Antibody Fv variants against a Pseudonocardia S1 motif domain-containing protein

This site sets exposed nonpolar side chains between a pair of arginines and a polar stretch around a histidine. A binder has to cover the greasy part without burying charges or hydrogen-bonding groups unpartnered. The target is an S1 motif domain-containing protein from Pseudonocardia, or possibly one domain of it. All structures here are modelled, and every verdict on binding is a prediction from those models, not a measurement.

Target sequence: MSEPHRSTPEQAWQQFLTDQCGRAPIEGVVTSVVPFGAFVRLGGGVDGILHISEWAREPQPGEIVTVRIIALDLTRRRVGLTTA

Starting Fv: VH: EVQLVESGGGLVQPGRSLRLSCTASGFTFSDYSMSWVRQAPGKGLEWVAEIRNKKKSYHTEYAESVKGRFTISRDDSKSIVYLQMNSLRTEDTALYYCTRIDYSSGLSSDFKRGGMDVWGKGTTVTVSS VL: DIQMTQSPSSVSASVGDRVTITCRASQSIDEALNWYQQKPGKAPKLLIYAADNLESGVPSRFSGSGSGTDFTLTISSLQPEDFASYFCQQGWSYPVTFGGGTKVEME

Co-folded model of the target and the binder:
């Protein structure tokens, strides 16, 4: 069902997971900081949550952070993050 | 047993001060953020103040209605949260609850996102002439 | 500030009824919405966290749903112990805010 040269949201998510196999550090952009953590845009339509317990210093919106994926939420297409 | 016990409430005249205390037991107090929530007689819940743990540099936040008059603080060695209430007004009359805020880590969908998972029984503050 | 508008303010219901309570945020709060039950003379008790997760020990007749601005608490078959007030609370931004509450009372 996918079109040539384009991906559905589901296919993009699956490709993102495949590309992140091996759990290497990746860069993301902090989009918002909330009382329980920070939302991080990772590219490919994938967002992550960097929980408050995973940092020593509160990141700022717009900041580029280096993170590793530590958990997956397949239903919401989100990932749990820690600092790398 | 996880427990929060508030004390220090009472009857005071407007313009006076009170200090509330909340003694925590049964958990690692220094890992948690804490807050005060109040409830006027027959009314809903109003968040008052929050203090984060040491890792968050004991950052504090206040409701606008109390900012500049109330100060939240904590003593991790004694497992106590305080609320210093100055310049009290009649509209501060309420039952004051101490709460533990659960920011525990986990998957993106299963942590409490600021849920108050432990509440004390509250201590009553009455501000009346 | 994020206003939380809770409806209805009260509901009269019988044991066995399905009860639905809604909560609307004035702006998106993602899933940062918690529900509390408060019985008369008692402190509130956390029922549901992060929109749809039951707190430990909460009966399965309670459920939550929603994301963004619109949230629902449902009691699938009301029991005598469920007559209480219910509050939503957003954890997205300071100041932390609660809905005005819904009193569920016996018809």

Numbering runs sequentially along each chain rather than by an antibody scheme. At the start, CDR-H3 and CDR-L3 surround the target's P35 and F36 loop, acids in CDR-L1 and CDR-L2 face target R76 and R78, and CDR-H2 reaches target I52 and S53.

1. The predicted effect of light-chain E31D on binding is favorable. The CDR-L1 glutamate lies against target R76 and forms a salt bridge with it. Aspartate keeps this and also pairs with target R78 in this model, while the backbone of light-chain A50 gains a hydrogen bond to target R76. The shorter acid may let the light chain settle closer to the arginines. The substitution is carried forward.

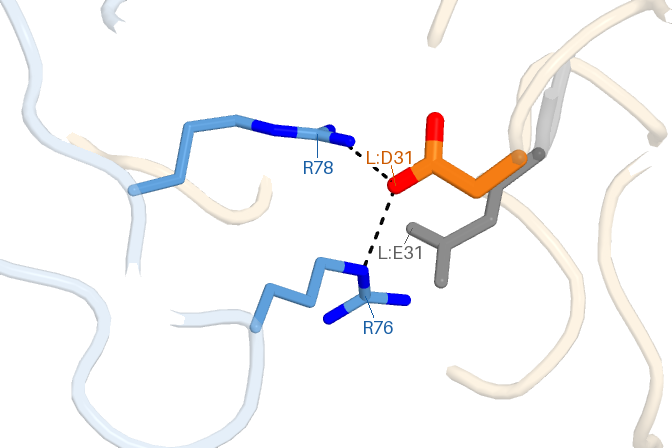
Light-chain E31D beside target R76 and R78, with the old side chain gray, the new one orange and target residues blue. Only one of the repeated predictions is pictured each time, with dashes for its possible hydrogen bonds; only those that persist from model to model count as bonds in the text.

2. The heavy-chain Y103I/light-chain W92P variant is dropped, with far worse predicted binding than the best design so far. The tyrosine covers target P35, F36 and I52 and hydrogen-bonds through its backbone to target H51, while the tryptophan covers target V34 and F39. The variant cannot be placed reliably. Lost nonpolar surface or a proline-distorted CDR-L3 could be responsible.

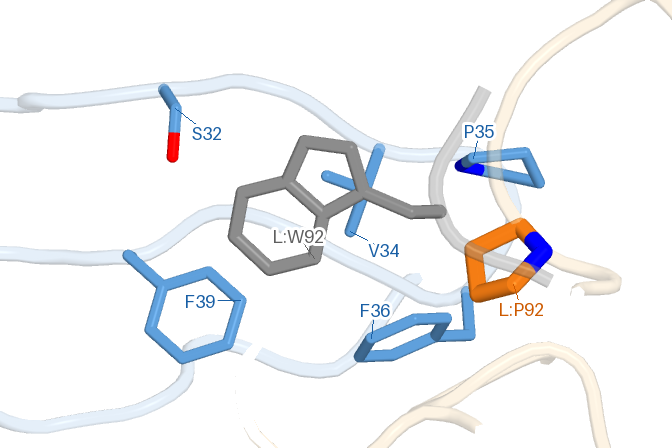
Light-chain W92P laid onto the earlier design's pose, near target V34, P35, F36 and F39.

3. For heavy-chain R113L/light-chain A32F, the computed consequence for complex formation is a loss. Both original residues touch target F36. Leucine removes a positive charge near target R76 and R78 but leaves the interface, while phenylalanine stays against target F36. CDR-H2 gains packing, yet light-chain D30 and A50 lose contacts with target F39 and R76, and heavy-chain S109 loses its hydrogen bond to target D73. The Fv may be tilting away from the basic patch.

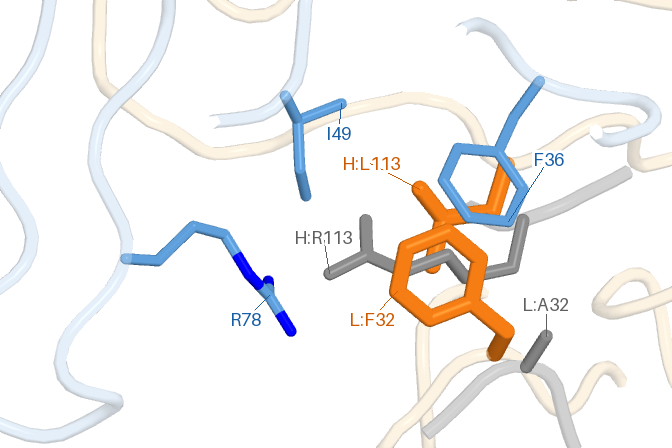
Heavy-chain R113L/light-chain A32F with target F36, I49 and R78.

4. The modelled effect of heavy-chain R52D/K55F on binding is detrimental. These CDR-H2 side chains donate hydrogen bonds to the target backbone at P35 and S53, respectively. Neither replacement holds a lasting contact, and heavy-chain K56 also loses its bonds to the backbone of target I52 and W55. Exposed carbonyls probably favor long donors, which aspartate and phenylalanine cannot supply.

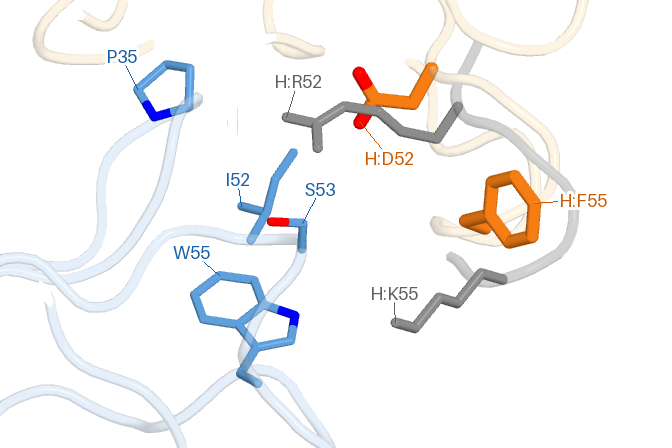
Heavy-chain R52D/K55F with target P35, I52, S53 and W55.

5. The heavy-chain S105N/light-chain D52W variant shows neither gain nor loss in predicted binding. The serine only grazes target H51, whereas asparagine hydrogen-bonds to target E54. Tryptophan trades a salt bridge with target R76 for packing against it. Light-chain N53 gains a hydrogen bond to that arginine, and heavy-chain S109 loses its bond to target D73. These exchanges may cancel, and neither substitution is kept.

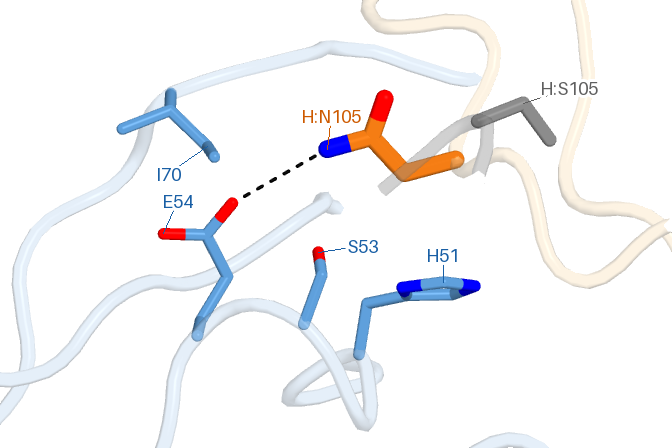
Heavy-chain S105N with target H51, S53, E54 and I70.

6. For light-chain W92V/Y94L, the expected consequence for binding is a large loss. In CDR-L3, the tryptophan rests on target V34 and F39 and the tyrosine on target P35. No trustworthy arrangement emerges for the variant, so its contacts are unknown. Shrinking both side chains plausibly leaves too little cover for this nonpolar ridge.

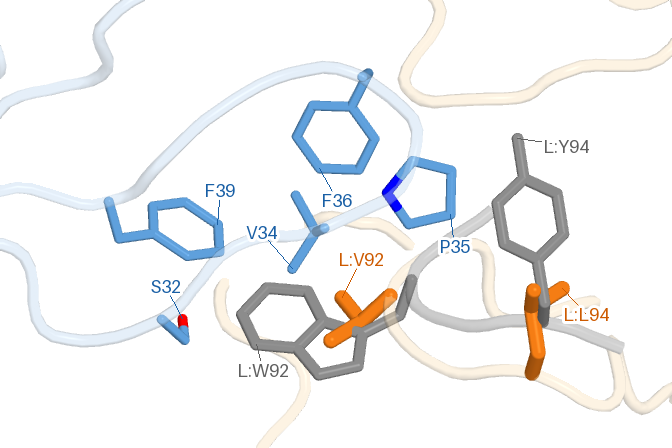
Light-chain W92V/Y94L with target V34, P35, F36 and F39.

7. The predicted effect of heavy-chain F111G on binding is neutral. The CDR-H3 phenylalanine lies against target I49 and H51, and glycine makes no persistent contact. The ring apparently contributes little overall, or added loop flexibility offsets its removal. The best design so far retains phenylalanine.

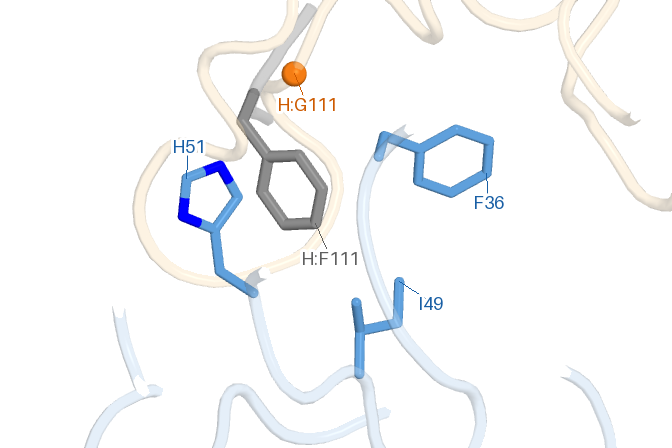
Heavy-chain F111G with target F36, I49 and H51.

8. The heavy-chain S105N/G106L variant is set aside, as it is predicted to bind worse. Asparagine brushes target H51 just as serine does, and neither glycine nor leucine engages the target steadily. The losses appear farther off, where light-chain D30 leaves target F39 and light-chain A50 loses its backbone hydrogen bond to target R76. Replacing glycine may reshape CDR-H3, but the local contacts do not explain the result.

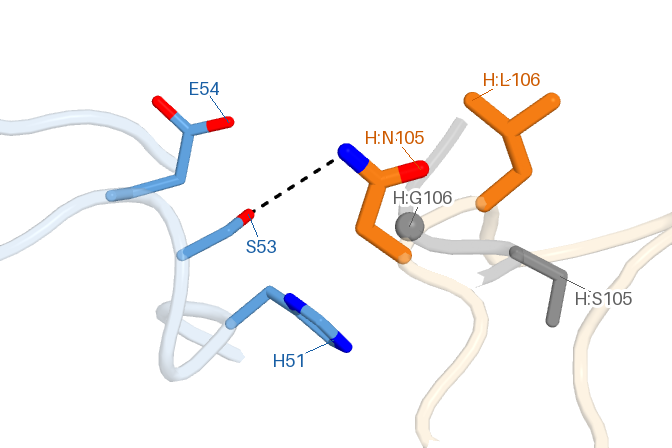
Heavy-chain S105N/G106L near target H51, S53 and E54, with the old binder laid onto the new pose.

9. For light-chain N53R/G91T, the computed consequence for complex formation is a gain. In CDR-L2, an asparagine that scarcely reaches target R76 becomes an arginine that forms a salt bridge with target D73, despite the like charge of target R76 nearby. In CDR-L3, threonine skims target P35 and F36 as glycine does. Heavy-chain F111 gains contact with target G80, and heavy-chain S109 releases target D73. The new charge pair is a plausible cause, though it is not tested alone. Both substitutions are carried forward.

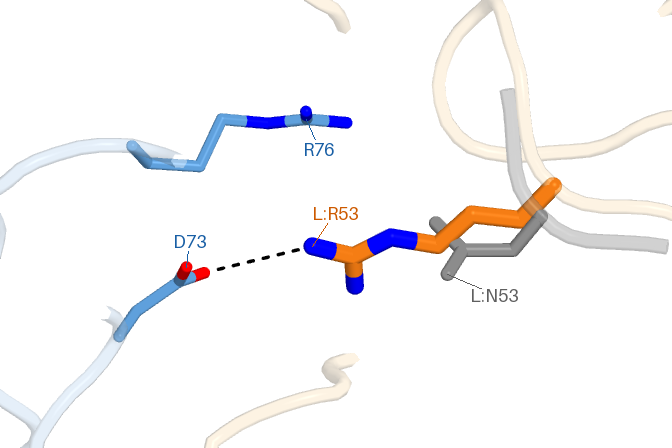
Light-chain N53R with target D73 and R76.

10. The modelled effect of light-chain D31W/A32W on binding is severely detrimental. The aspartate lies along target R76 and pairs with its charge, while the alanine fits against target F36. With adjacent tryptophans, the model finds no dependable binding position. Lost charge pairing and crowding at CDR-L1 are both reasonable explanations.

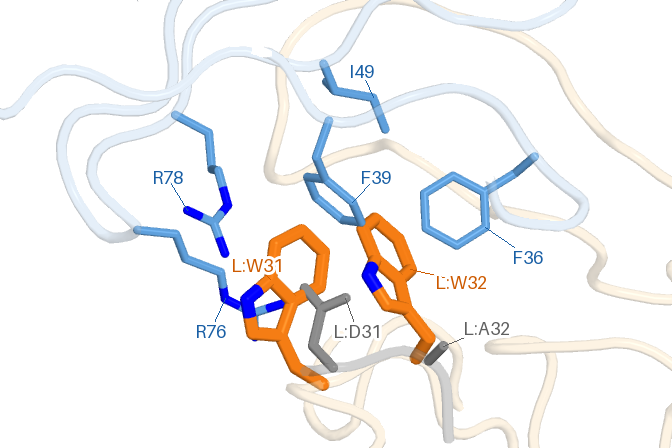
Light-chain D31W/A32W with target F36, F39, R76 and R78.

11. The heavy-chain S104N variant is expected to bind about as well as the best design so far. Either side chain makes only glancing contact with target H51. A salt bridge appears between heavy-chain R52 and target E58 without evident benefit, and the substitution is not kept.

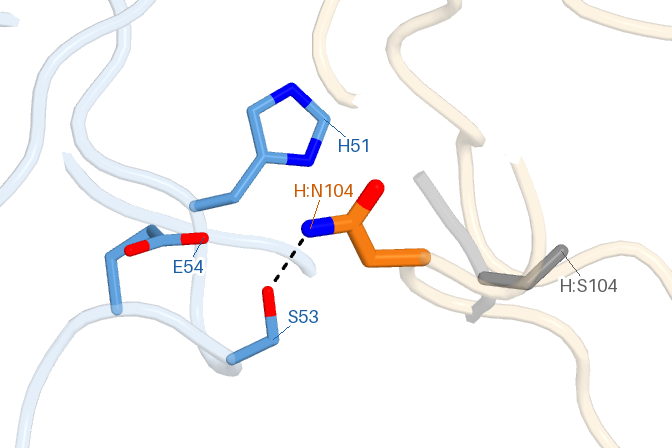
Heavy-chain S104N with target H51, S53 and E54.

12. For light-chain W92I, the prediction is no real difference in complex formation. Isoleucine covers target V34, F36 and F39, as tryptophan does. This suggests that a sufficiently large hydrophobic side chain serves here without an aromatic ring. Tryptophan stays in the best design so far.

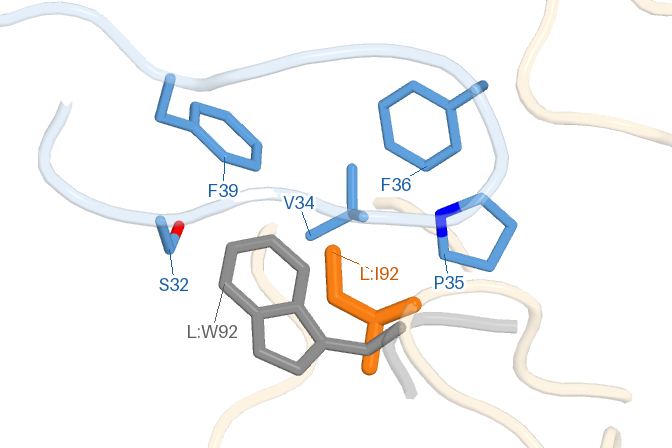
Light-chain W92I with target V34, P35, F36 and F39.

13. The predicted effect of heavy-chain Y103V/light-chain T91R on binding is strongly detrimental. The tyrosine spans target P35, F36 and I52, and the threonine sits at the edge of target P35 and F36. The variant yields no credible complex. Valine may cover too little, or arginine may force bulk and charge against a nonpolar loop. As in trial 2, the tyrosine is not replaced alone.

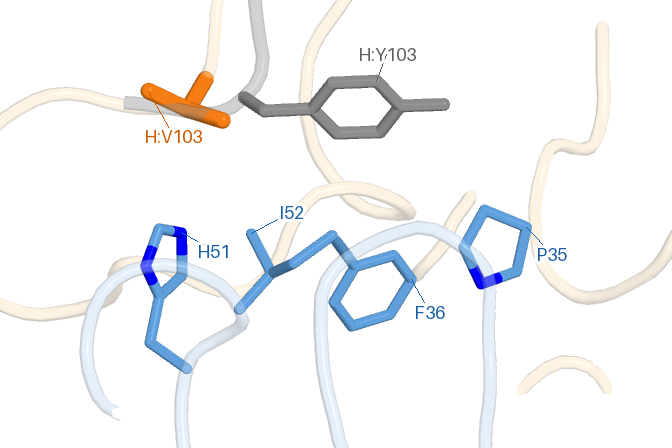
Heavy-chain Y103V laid onto the earlier design's pose, near target P35, F36, H51 and I52.

14. The heavy-chain K112N/R113Q variant is dropped for weaker computed binding. The lysine lightly touches target F36, while asparagine makes a backbone hydrogen bond to target H51. Glutamine preserves the arginine's contact with target F36 and removes its charge from beside target R76 and R78. These changes look helpful, so the contacts leave the loss unexplained.

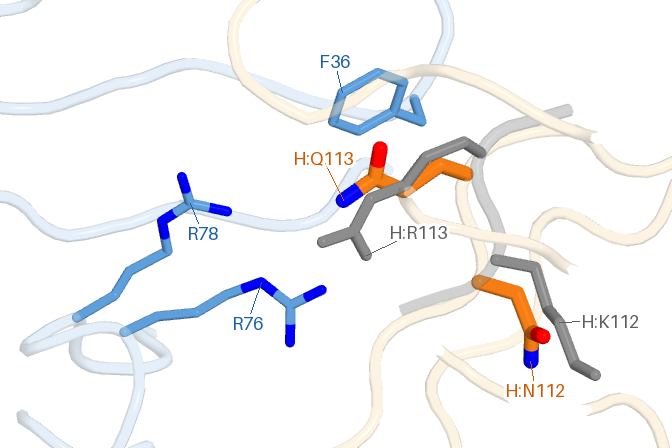
Heavy-chain K112N/R113Q with target F36, R76 and R78.

15. For light-chain T91A, modelled complex formation is essentially unchanged. Alanine, like threonine, only skims target P35 and F36, so the hydroxyl and branching seem dispensable. This fits a role for light-chain N53R in trial 9, although simply replacing glycine could also matter. Threonine is retained.

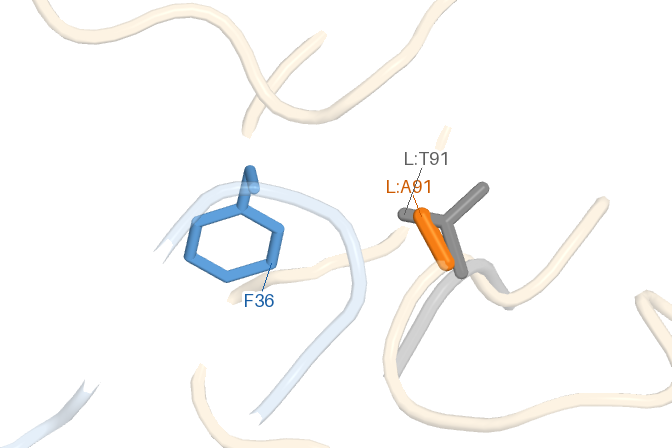
Light-chain T91A with target F36.

16. The expected effect of light-chain D30G on binding is detrimental. The aspartate rests against target F39 and forms a salt bridge with target R78, and glycine does neither. Heavy-chain F111 shifts from target G80 to F36, and light-chain W92 picks up target S32, without making up the difference. This single substitution supports an acid where the nonpolar and basic patches meet.

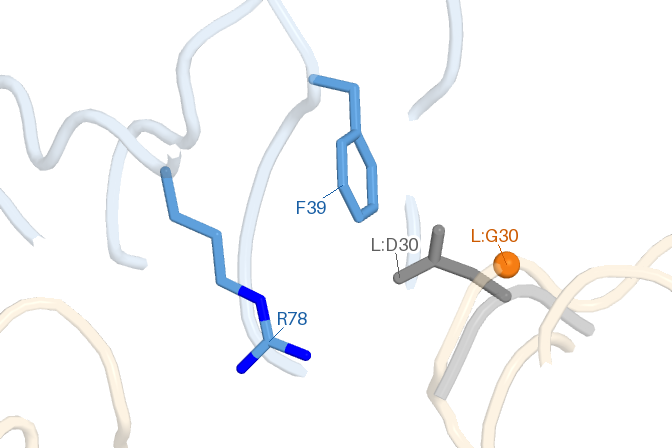
Light-chain D30G with target F39 and R78.

17. The heavy-chain S105L/light-chain W92V variant is not kept, as its predicted binding is worse. Leucine maintains the serine's contact with target H51. Valine holds target V34 and F36 but not F39, and heavy-chain K56 loses its hydrogen bond to the backbone of target W55. Since isoleucine reaches target F39 in trial 12, valine may be just too short, though the leucine could share responsibility.

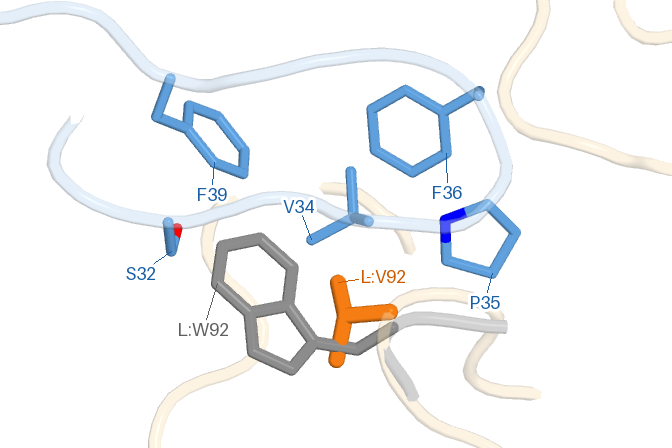
Light-chain W92V with target V34, P35, F36 and F39.

18. For heavy-chain S104G, the computed consequence for complex formation is a gain. Serine and glycine both make only marginal contact with target H51, but the neighbors change. The backbone of heavy-chain G106 now hydrogen-bonds to target H51, and heavy-chain F111 moves from target H51 to D73. Glycine probably permits a CDR-H3 conformation that serine and asparagine disfavor. The substitution is carried forward.

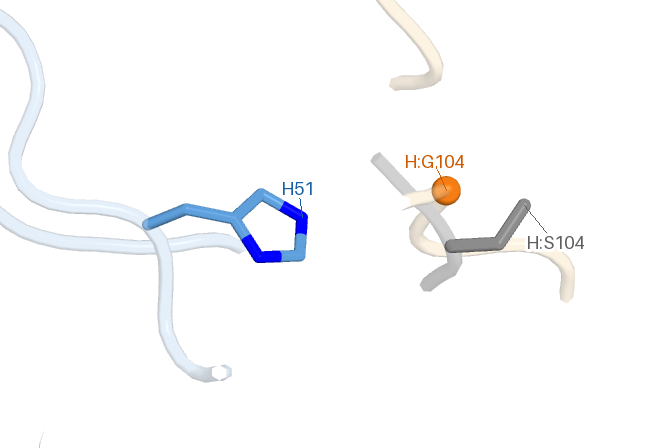
Heavy-chain S104G with target H51.

The best design overall comes from trial 18 and combines heavy-chain S104G with light-chain E31D/N53R/G91T. It is predicted to bind far better than the start, with moderate confidence in the modelled interface.

Final Fv: VH: EVQLVESGGGLVQPGRSLRLSCTASGFTFSDYSMSWVRQAPGKGLEWVAEIRNKKKSYHTEYAESVKGRFTISRDDSKSIVYLQMNSLRTEDTALYYCTRIDYGSGLSSDFKRGGMDVWGKGTTVTVSS VL: DIQMTQSPSSVSASVGDRVTITCRASQSIDDALNWYQQKPGKAPKLLIYAADRLESGVPSRFSGSGSGTDFTLTISSLQPEDFASYFCQQTWSYPVTFGGGTKVEME

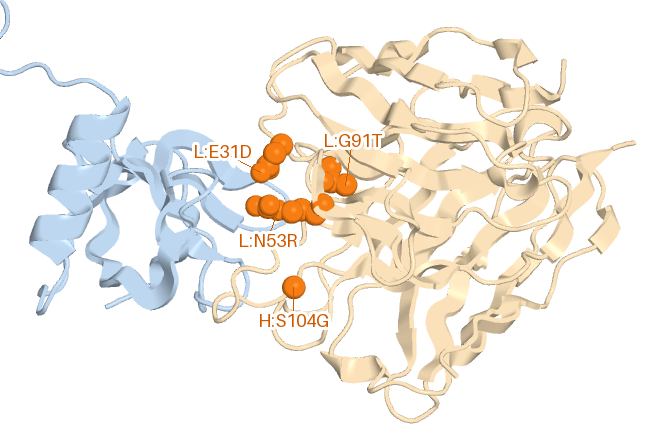
The whole final complex, with the target pale blue, the binder pale orange and side chains that differ from the start as orange spheres.

The predictions favor a binder that covers target V34, P35, F36 and F39 with substantial hydrophobic side chains. Heavy-chain Y103 and light-chain W92 and Y94 do this, although the evidence for the tyrosines comes only from paired substitutions. Isoleucine also serves at light-chain position 92, whereas variants containing valine or proline there fare worse.

Opposite target R76 and R78, the models favor short acids at light-chain positions 30 and 31. In the final complex, light-chain D30 pairs with target R78, and light-chain D31 and D52 pair with target R76, though light-chain D52 appears more replaceable. Light-chain R53 and T91 are favored together, but the salt bridge to target D73 is absent from the final model, so the reason remains uncertain.

Along the target backbone at P35 and from H51 to W55, the predictions favor long hydrogen-bond donors in CDR-H2 and glycines at heavy-chain positions 104 and 106, while the ring of heavy-chain F111 appears optional. They argue against removing the acid at light-chain position 30. Less directly, the paired substitutions argue against bulky rings at light-chain positions 31 and 32, arginine at light-chain position 91, and replacing heavy-chain R113 merely because it sits near like charges.